# Nanobody substitutions against a DUF488 domain-containing protein

The target is a bacterial DUF488 domain-containing protein.

Target sequence: MHIHTISAYETSAEEFFKRLVDWKVDLVVDTRLKNTNQLAGFTKRDDLAYFVEELVHARYVHDKLFAPAPTMMERYIHGNIGWDAYADAYREDMREREAVPQFFDRYGDCESVALVGTATRSRRSHVEVLAEMLEEFQKE

Starting nanobody, numbered sequentially rather than by an antibody scheme: EVQLVESGGGLVQPGRSLTLSCAASGFTFSLQQLGWYRQAPGKQRELVAAIVGDLTAYADSVKGRFTISRDNAKNSIYLQMNSLRPEDTALYYCAAYLSVFGPGYWGQGTQVTVSS

Predicted structure:
Amino acid sequence: MHIHTISAYETSAEEFFKRLVDWKVDLVVDTRLKNTNQLAGFTKRDDLAYFVEELVHARYVHDKLFAPAPTMMERYIHGNIGWDAYADAYREDMREREAVPQFFDRYGDCESVALVGTATRSRRSHVEVLAEMLEEFQKE
Amino acid sequence: EVQLVESGGGLVQPGRSLTLSCAASGFTFSLQQLGWYRQAPGKQRELVAAIVGDLTAYADSVKGRFTISRDNAKNSIYLQMNSLRPEDTALYYCAAYLSVFGPGYWGQGTQVTVSS
Repeated sequence: MHIHTISAYETSAEEFFKRLVDWKVDLVVDTRLKNTNQLAGFTKRDDLAYFVEELVHARYVHDKLFAPAPTMMERYIHGNIGWDAYADAYREDMREREAVPQFFDRYGDCESVALVGTATRSRRSHVEVLAEMLEEFQKE
Repeated sequence: EVQLVESGGGLVQPGRSLTLSCAASGFTFSLQQLGWYRQAPGKQRELVAAIVGDLTAYADSVKGRFTISRDNAKNSIYLQMNSLRPEDTALYYCAAYLSVFGPGYWGQGTQVTVSS
């Protein structure tokens, strides 16, 4: 399984969907705590889910199992803790949830997966840690 | 300011063709997700066709009959509608999404009426 990370906050719509096509993604896992900022779609579906399915022809899931704890994410975003402390906390939280075995139980039939995260130009995202954990598990 | 202006609607007979145009301004046109949506009386607004870069998507009800295209030099998208049916009667809107999470921007719409 090939693991990719992508952020909706850093890229134009064209670049976002082009990367998914170029990676031959068959599954998009939205790991954000909230994905409800879709203000303008005509459908009752999430706009991201709709366009992943219709433009990329990939499966989309929003899976909160992989979302960071709200309190730790808030502390990181506001600069109260640095990346290393945030990354360590996220990794330990994912171990406690048994998140990695459950990822492969749910999605192990997929060949190319994109993890949607919250990275910006100046801020890293939990999906970097999740991708590392998934890759480590695959080497077993 | 984001502006989208549709044109080309009208009254046509079943089986005929019509081309809709949408002129866009106020954003970097080539980087955006653009599309055509329609709303028939008493129905919810629905996707007709979308374009992002060279990727396209169509509603099942229009596949093989409608074609979306883009002209970056004119900051315009088009909807070629062939083999029109009475069920295609609707107010047709052009829309743009400037980011994956951002709000959509909408034109005022152009009416298409397919009737004998």

All structures and changes in binding described here come from a computational model that judges predicted interfaces, and none is measured.

1. Binder Y97, in CDR3, lies against target F51. What follows from Y to R at position 97?

Prediction: The variant ranks far higher than the start and becomes the working design. R97 meets target F42 and forms a salt bridge with target D47, while binder L98 gains a backbone hydrogen bond to target A13. The charge pairing may contribute, or removing a bulky ring may simply let the loop settle.

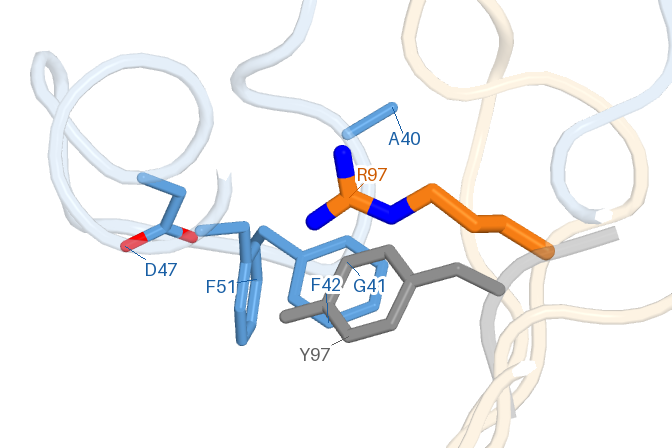
Y to R at position 97 near target F42, D47 and F51, with the old side chain gray, the new one orange and target residues blue. In every panel, a dashed line is a polar contact in that particular model; only those that persist from model to model count as bonds in the text.

2. Binder Q33 in CDR1 rests on target F51, while binder A59 and A96 graze target Y50 and F42, respectively. How does the design fare with Q to Y at position 33, A to S at 59 and A to V at 96?

Prediction: It underperforms badly in silico, and the working design stays. The model cannot place this variant reliably, so no contacts show which substitution is responsible.

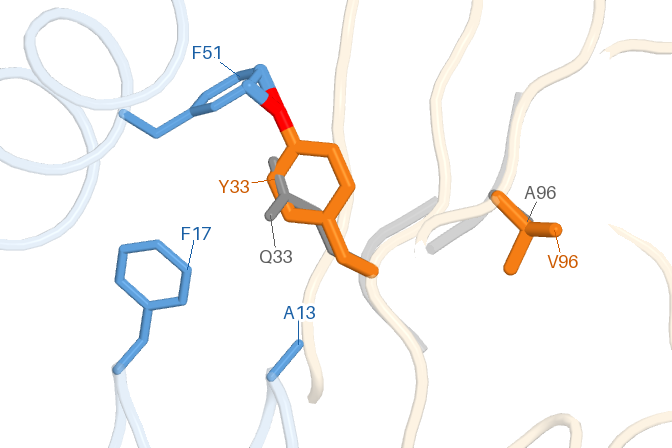
Q to Y at position 33 and A to V at 96, with target A13, F17 and F51.

3. Binder Q32 in CDR1 just reaches target A13, and binder S99 in CDR3 brushes target A8, T11 and A13. What is the effect of Q to A at position 32 with S to R at 99?

Prediction: The pair is superior by the score and is carried forward. A32 remains marginal, but R99 lies along target Y9 and hydrogen bonds to its backbone. Reaching this target loop plausibly helps, although neither substitution is tested alone.

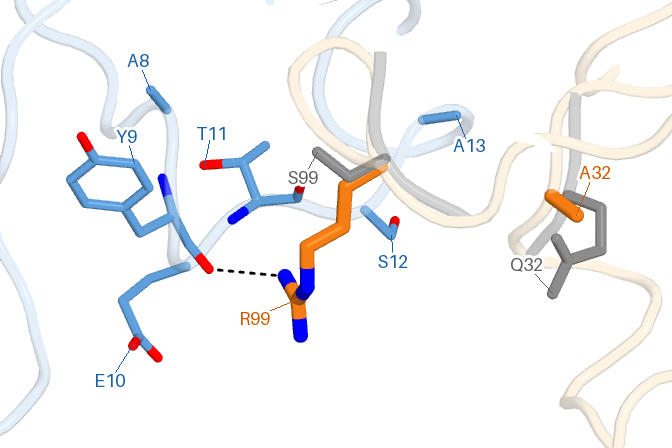
S to R at position 99 and Q to A at 32, beside target A8 through A13.

4. In CDR3, binder F101 sits among target A8, F16, R32, N37, L48 and V116, and binder P103 skims target L39. Where do F to T at position 101 and P to L at 103 leave the design?

Prediction: It ranks far below the working design, and no dependable pose emerges. Threonine is probably too small and polar for the largely hydrophobic pocket, though losing the proline could also reshape the loop.

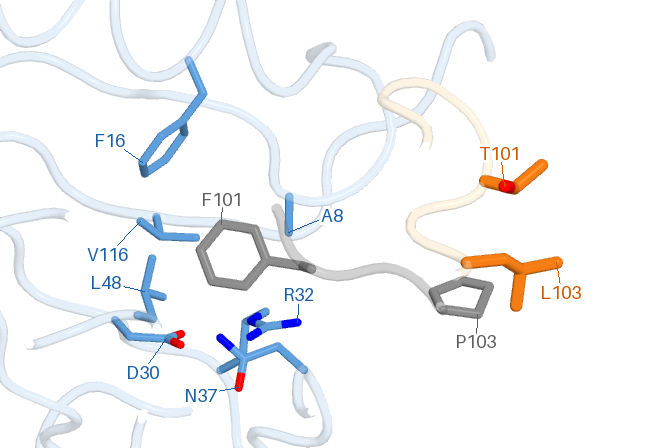
F to T at position 101 and P to L at 103, overlaid on the earlier pose near target F16, R32 and L48.

5. Binder R97 now rests against target L39. What does R to I at position 97 do?

Prediction: The two designs rank about level, so arginine stays. I97 makes only glancing contact with target A13 and F51, and binder R99 loses its packing on target Y9. A positive charge at position 97 appears dispensable, suggesting that the gain in round 1 owes more to removing tyrosine.

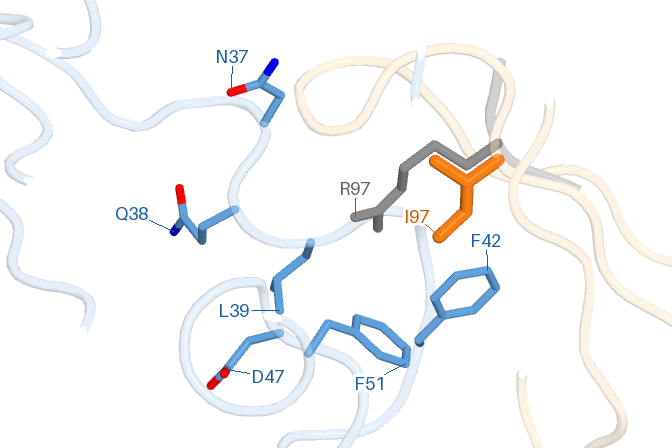
R to I at position 97, with target L39, F42, D47 and F51.

6. Binder A59, in CDR2, makes faint contact with target Y50. How does A to M at position 59 compare?

Prediction: By the score it is essentially equivalent, and it is not kept. Methionine also only grazes target Y50, so this position probably lies too near the rim for extra length to matter.

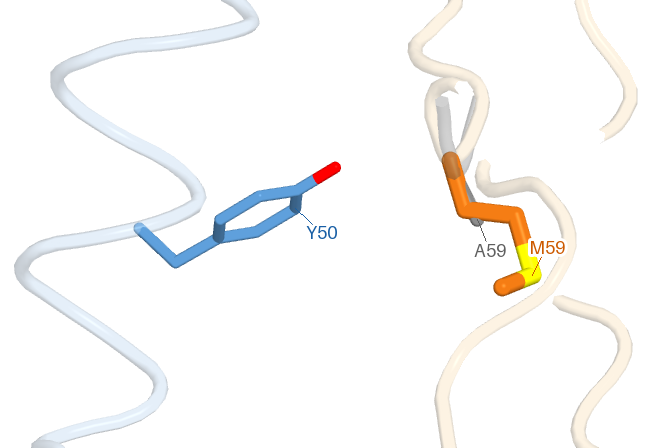
A to M at position 59, beside target Y50.

7. Binder R97 contacts target L39, and binder F101 fills the pocket around target F16, R32 and L48. What happens with R to P at position 97 and F to D at 101?

Prediction: The variant is far inferior to the working design by the score, and its placement is uncertain. Burying a carboxylate among hydrophobic side chains is likely costly, even near target R32, and proline may distort CDR3. Either could account for the drop.

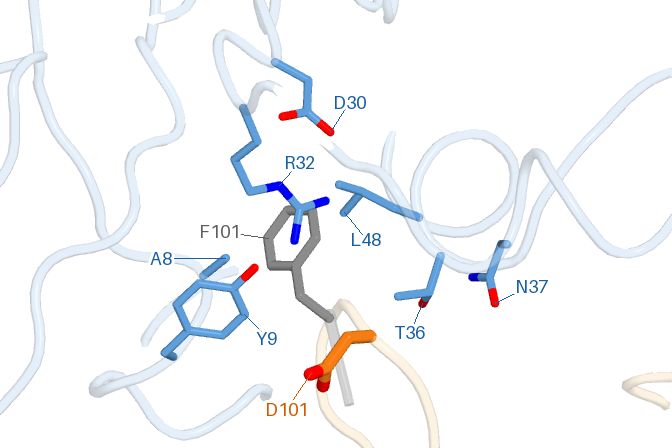
F to D at position 101, with target A8, D30, R32 and L48.

8. Binder G53 in CDR2 brushes target E14, binder R97 meets target L39, and binder V100 nestles among target A13, F16, F17 and L48. What comes of G to M at position 53, R to L at 97 and V to T at 100?

Prediction: Performance in silico is about unchanged, and the working design stands. M53 reaches target E14, F17 and K18, and L97 holds target L39, but T100 keeps only target F16. Added packing in CDR2 may offset what the more polar threonine gives up.

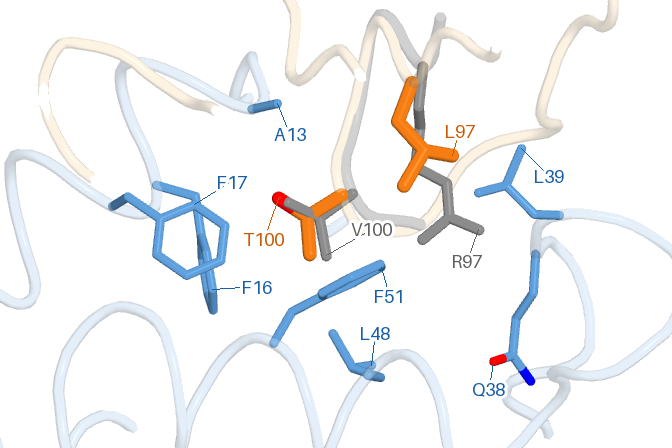
V to T at position 100 and R to L at 97, with target F16, F17, L39 and L48.

9. Binder S30 in CDR1 skims target E14. In CDR2, binder L55 lies against target V21 and L55, and binder A57 also meets target L55. How do S to T at position 30, L to P at 55 and A to S at 57 fare?

Prediction: Together they rank lower and are set aside. T30 stays peripheral, S57 hydrogen bonds to target Y50, and P55 keeps target L55 but loses target V21. Reduced hydrophobic cover over the target helices is one possible cause.

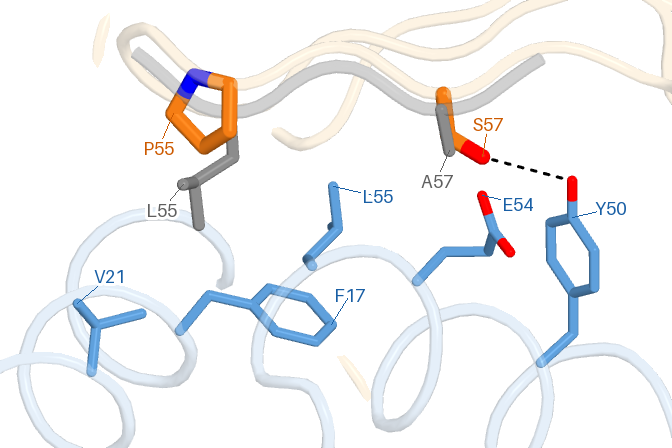
A to S at position 57 and L to P at 55, with target V21, Y50 and L55.

10. Binder V100 and F101 both contact target F16 and L48, while binder G104 just reaches target L39. What is the result of V to W at position 100, F to H at 101 and G to W at 104?

Prediction: The combination underperforms the working design in silico. W100 spreads onto target A8 and R32, former partners of binder F101, while H101 rests only on target Y9. W104 grazes target D47 and F51. The large ring at 100 may crowd its neighbor out of the pocket, but the effects cannot be separated.

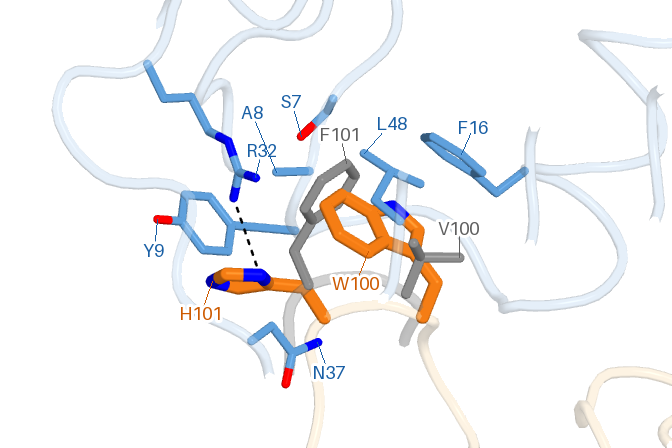
V to W at position 100 and F to H at 101, with target A8, Y9, F16 and R32.

11. Binder Q33 contacts target F51, binder R97 contacts target L39, and binder R99 hydrogen bonds to the backbone of target Y9. Where does the design rank with Q to F at position 33, R to N at 97 and R to N at 99?

Prediction: It ranks higher and becomes the working design. F33 lies against target F17, L39 and F51, N97 retains target L39, and N99 hydrogen bonds to the backbone of target A8 and T11. An aromatic ring plausibly suits the hydrophobic patch, and a short amide the loop backbone, but the credit belongs to the set.

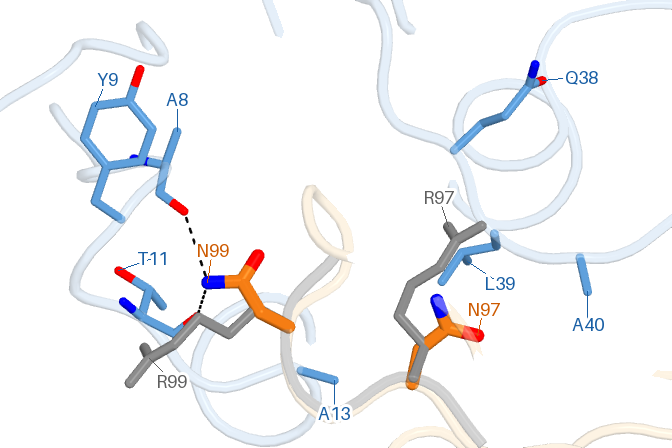
R to N at positions 99 and 97, with target A8, T11 and L39.

12. Binder A32 brushes target A13, binder L55 rests on target L55, and binder G102 lightly touches target N37 and Q38. What follows from A to M at position 32, L to V at 55 and G to N at 102?

Prediction: The score marks this variant as greatly inferior, and it is dropped. With no trustworthy pose, contacts cannot explain why. One possibility is that CDR3 needs the backbone freedom of glycine next to binder F101.

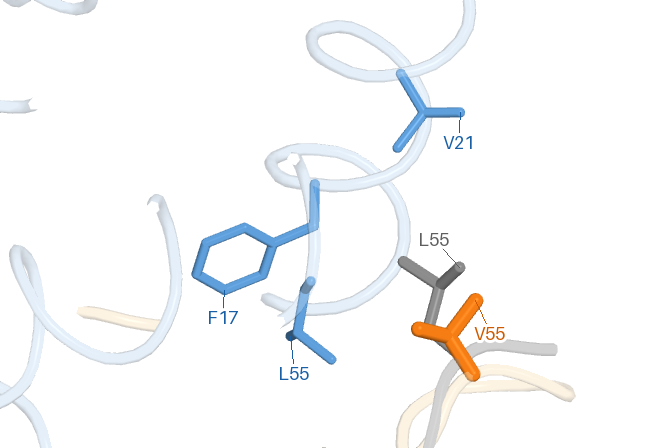
L to V at binder position 55, with target F17, V21 and L55.

13. Binder A57 now sits against target F51, and binder N97 against target L39. What do A to P at position 57 and N to L at 97 do together?

Prediction: In silico the pair underperforms, so neither is kept. P57 shifts to target L55, and L97 touches target L39 and F42. Binder F33, L47 and A50 lose their packing on target F17, Y50 and F51, respectively, which suggests a poorer fit along the target helices.

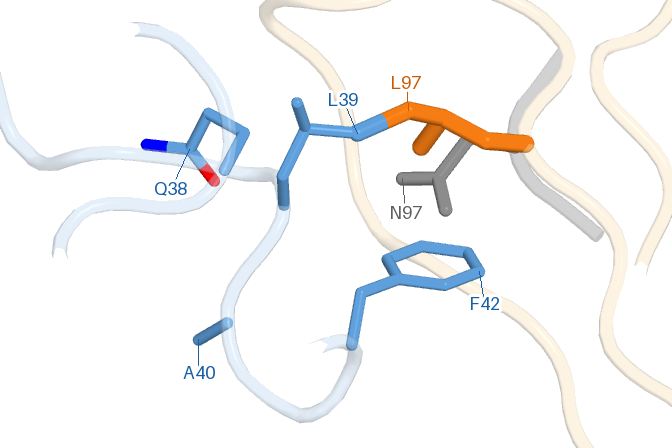
N to L at position 97, with target Q38, L39, A40 and F42.

14. Binder N97, near the base of CDR3, contacts target L39. How does N to P at position 97 fare alone?

Prediction: It ranks far lower than the working design, with no reliable placement on the target. Proline restricts the backbone and removes its hydrogen bond donor, probably disrupting the shape of CDR3. It might therefore have been enough to cause the fall in round 7.

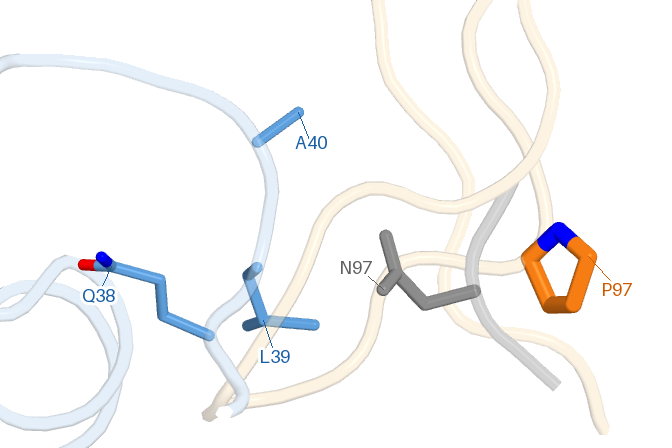
N to P at position 97, overlaid on the earlier pose near target Q38, L39 and A40.

15. The methyl group of binder A57 meets target F51. What is the effect of A to P at position 57 by itself?

Prediction: The variant is inferior by the score, and alanine stays. P57 touches target F51 and L55, but binder A50 loses target F51 and binder L31 loses target S12. The rigid ring may nudge the binder out of position, and this substitution could explain round 13 without any harm from leucine.

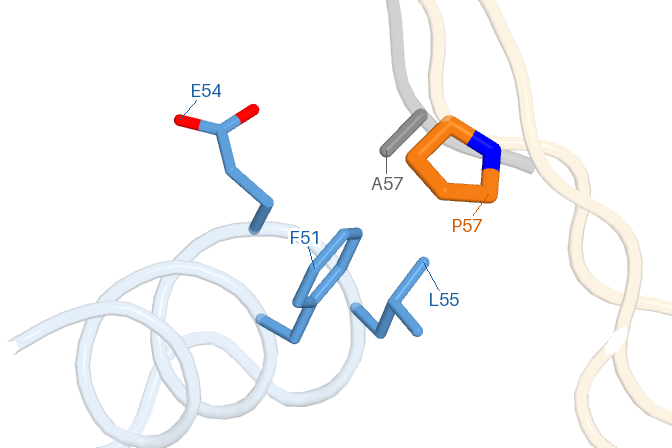
A to P at position 57, with target F51, E54 and L55.

16. Binder N97 places a polar side chain against target L39. How does N to V at position 97 compare?

Prediction: The two are roughly tied in silico, and asparagine is retained. V97 keeps the same contact, while packing on target F42 passes from binder L47 to binder W106. The amide thus seems unnecessary at this position.

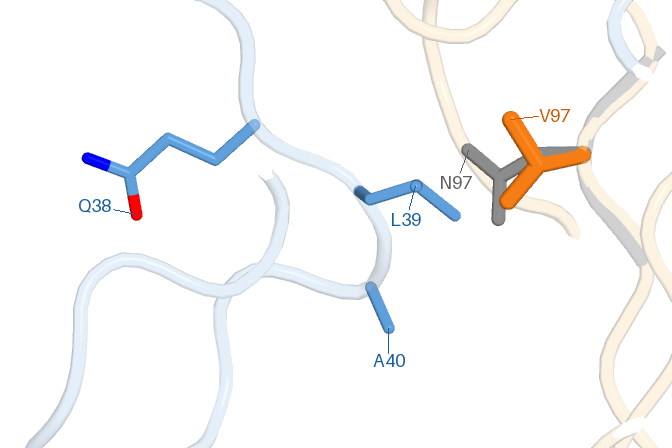
N to V at position 97, with target Q38, L39 and A40.

17. Binder A32 grazes target A13, and binder V100 is enclosed by target A13, F16, F17, L39 and L48. What happens with A to W at position 32 and V to W at 100?

Prediction: The variant underperforms in silico by a wide margin and is not adopted. W32 still hardly reaches target A13. W100 leaves target A13, F16 and F17 to lie against target L39, D47, L48 and F51, and binder F33 loses target F17. As in round 10, tryptophan seems too large for the valine site, though neither round isolates it.

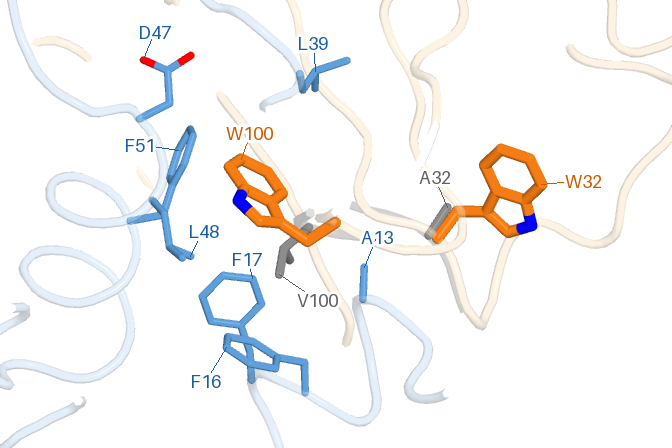
V to W at position 100 and A to W at 32, with target A13, F16, L39 and F51.

The best design overall is the working design from round 11, which ranks far higher than the start and has a confidently predicted interface. Its net substitutions are Q to A at position 32, Q to F at 33, Y to N at 97 and S to N at 99.

Final sequence: EVQLVESGGGLVQPGRSLTLSCAASGFTFSLAFLGWYRQAPGKQRELVAAIVGDLTAYADSVKGRFTISRDNAKNSIYLQMNSLRPEDTALYYCAANLNVFGPGYWGQGTQVTVSS

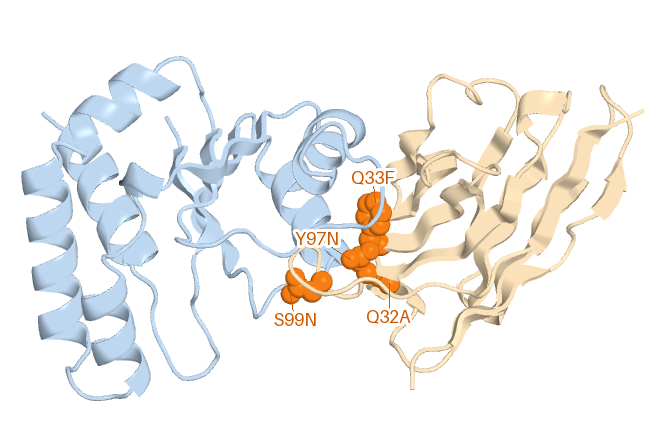
The whole final complex, with the target pale blue, the binder pale orange and side chains that differ from the start as orange spheres.

For this target, the predictions favor a hydrophobic center built on binder positions 33, 100 and 101. Phenylalanine at 33 covers target F17, L39 and F51, a compact valine at 100 fits beside target F16 and F17, and phenylalanine at 101 fills the pocket reaching to target V116.

Around that center, they favor a hydrogen bond donor at binder position 99, such as asparagine, for the backbone of the target loop from A8 to T11. Binder L31 and L98 add backbone hydrogen bonds to target E14 and A13. Nonpolar binder L47, A50, V52, L55 and A57 cover the target helices, while framework Y37 and Q44 hydrogen bond to target A40 and T43. Binder position 97 accepts charged, polar or aliphatic side chains, and extra length at 59 brings no predicted gain.

The clearest things to avoid in the binder are tyrosine or proline at 97 and proline at 57. The predictions also disfavor tryptophan at 100, smaller or polar replacements for F101, a shorter side chain at 55 and loss of G102, although that evidence comes only from combined substitutions.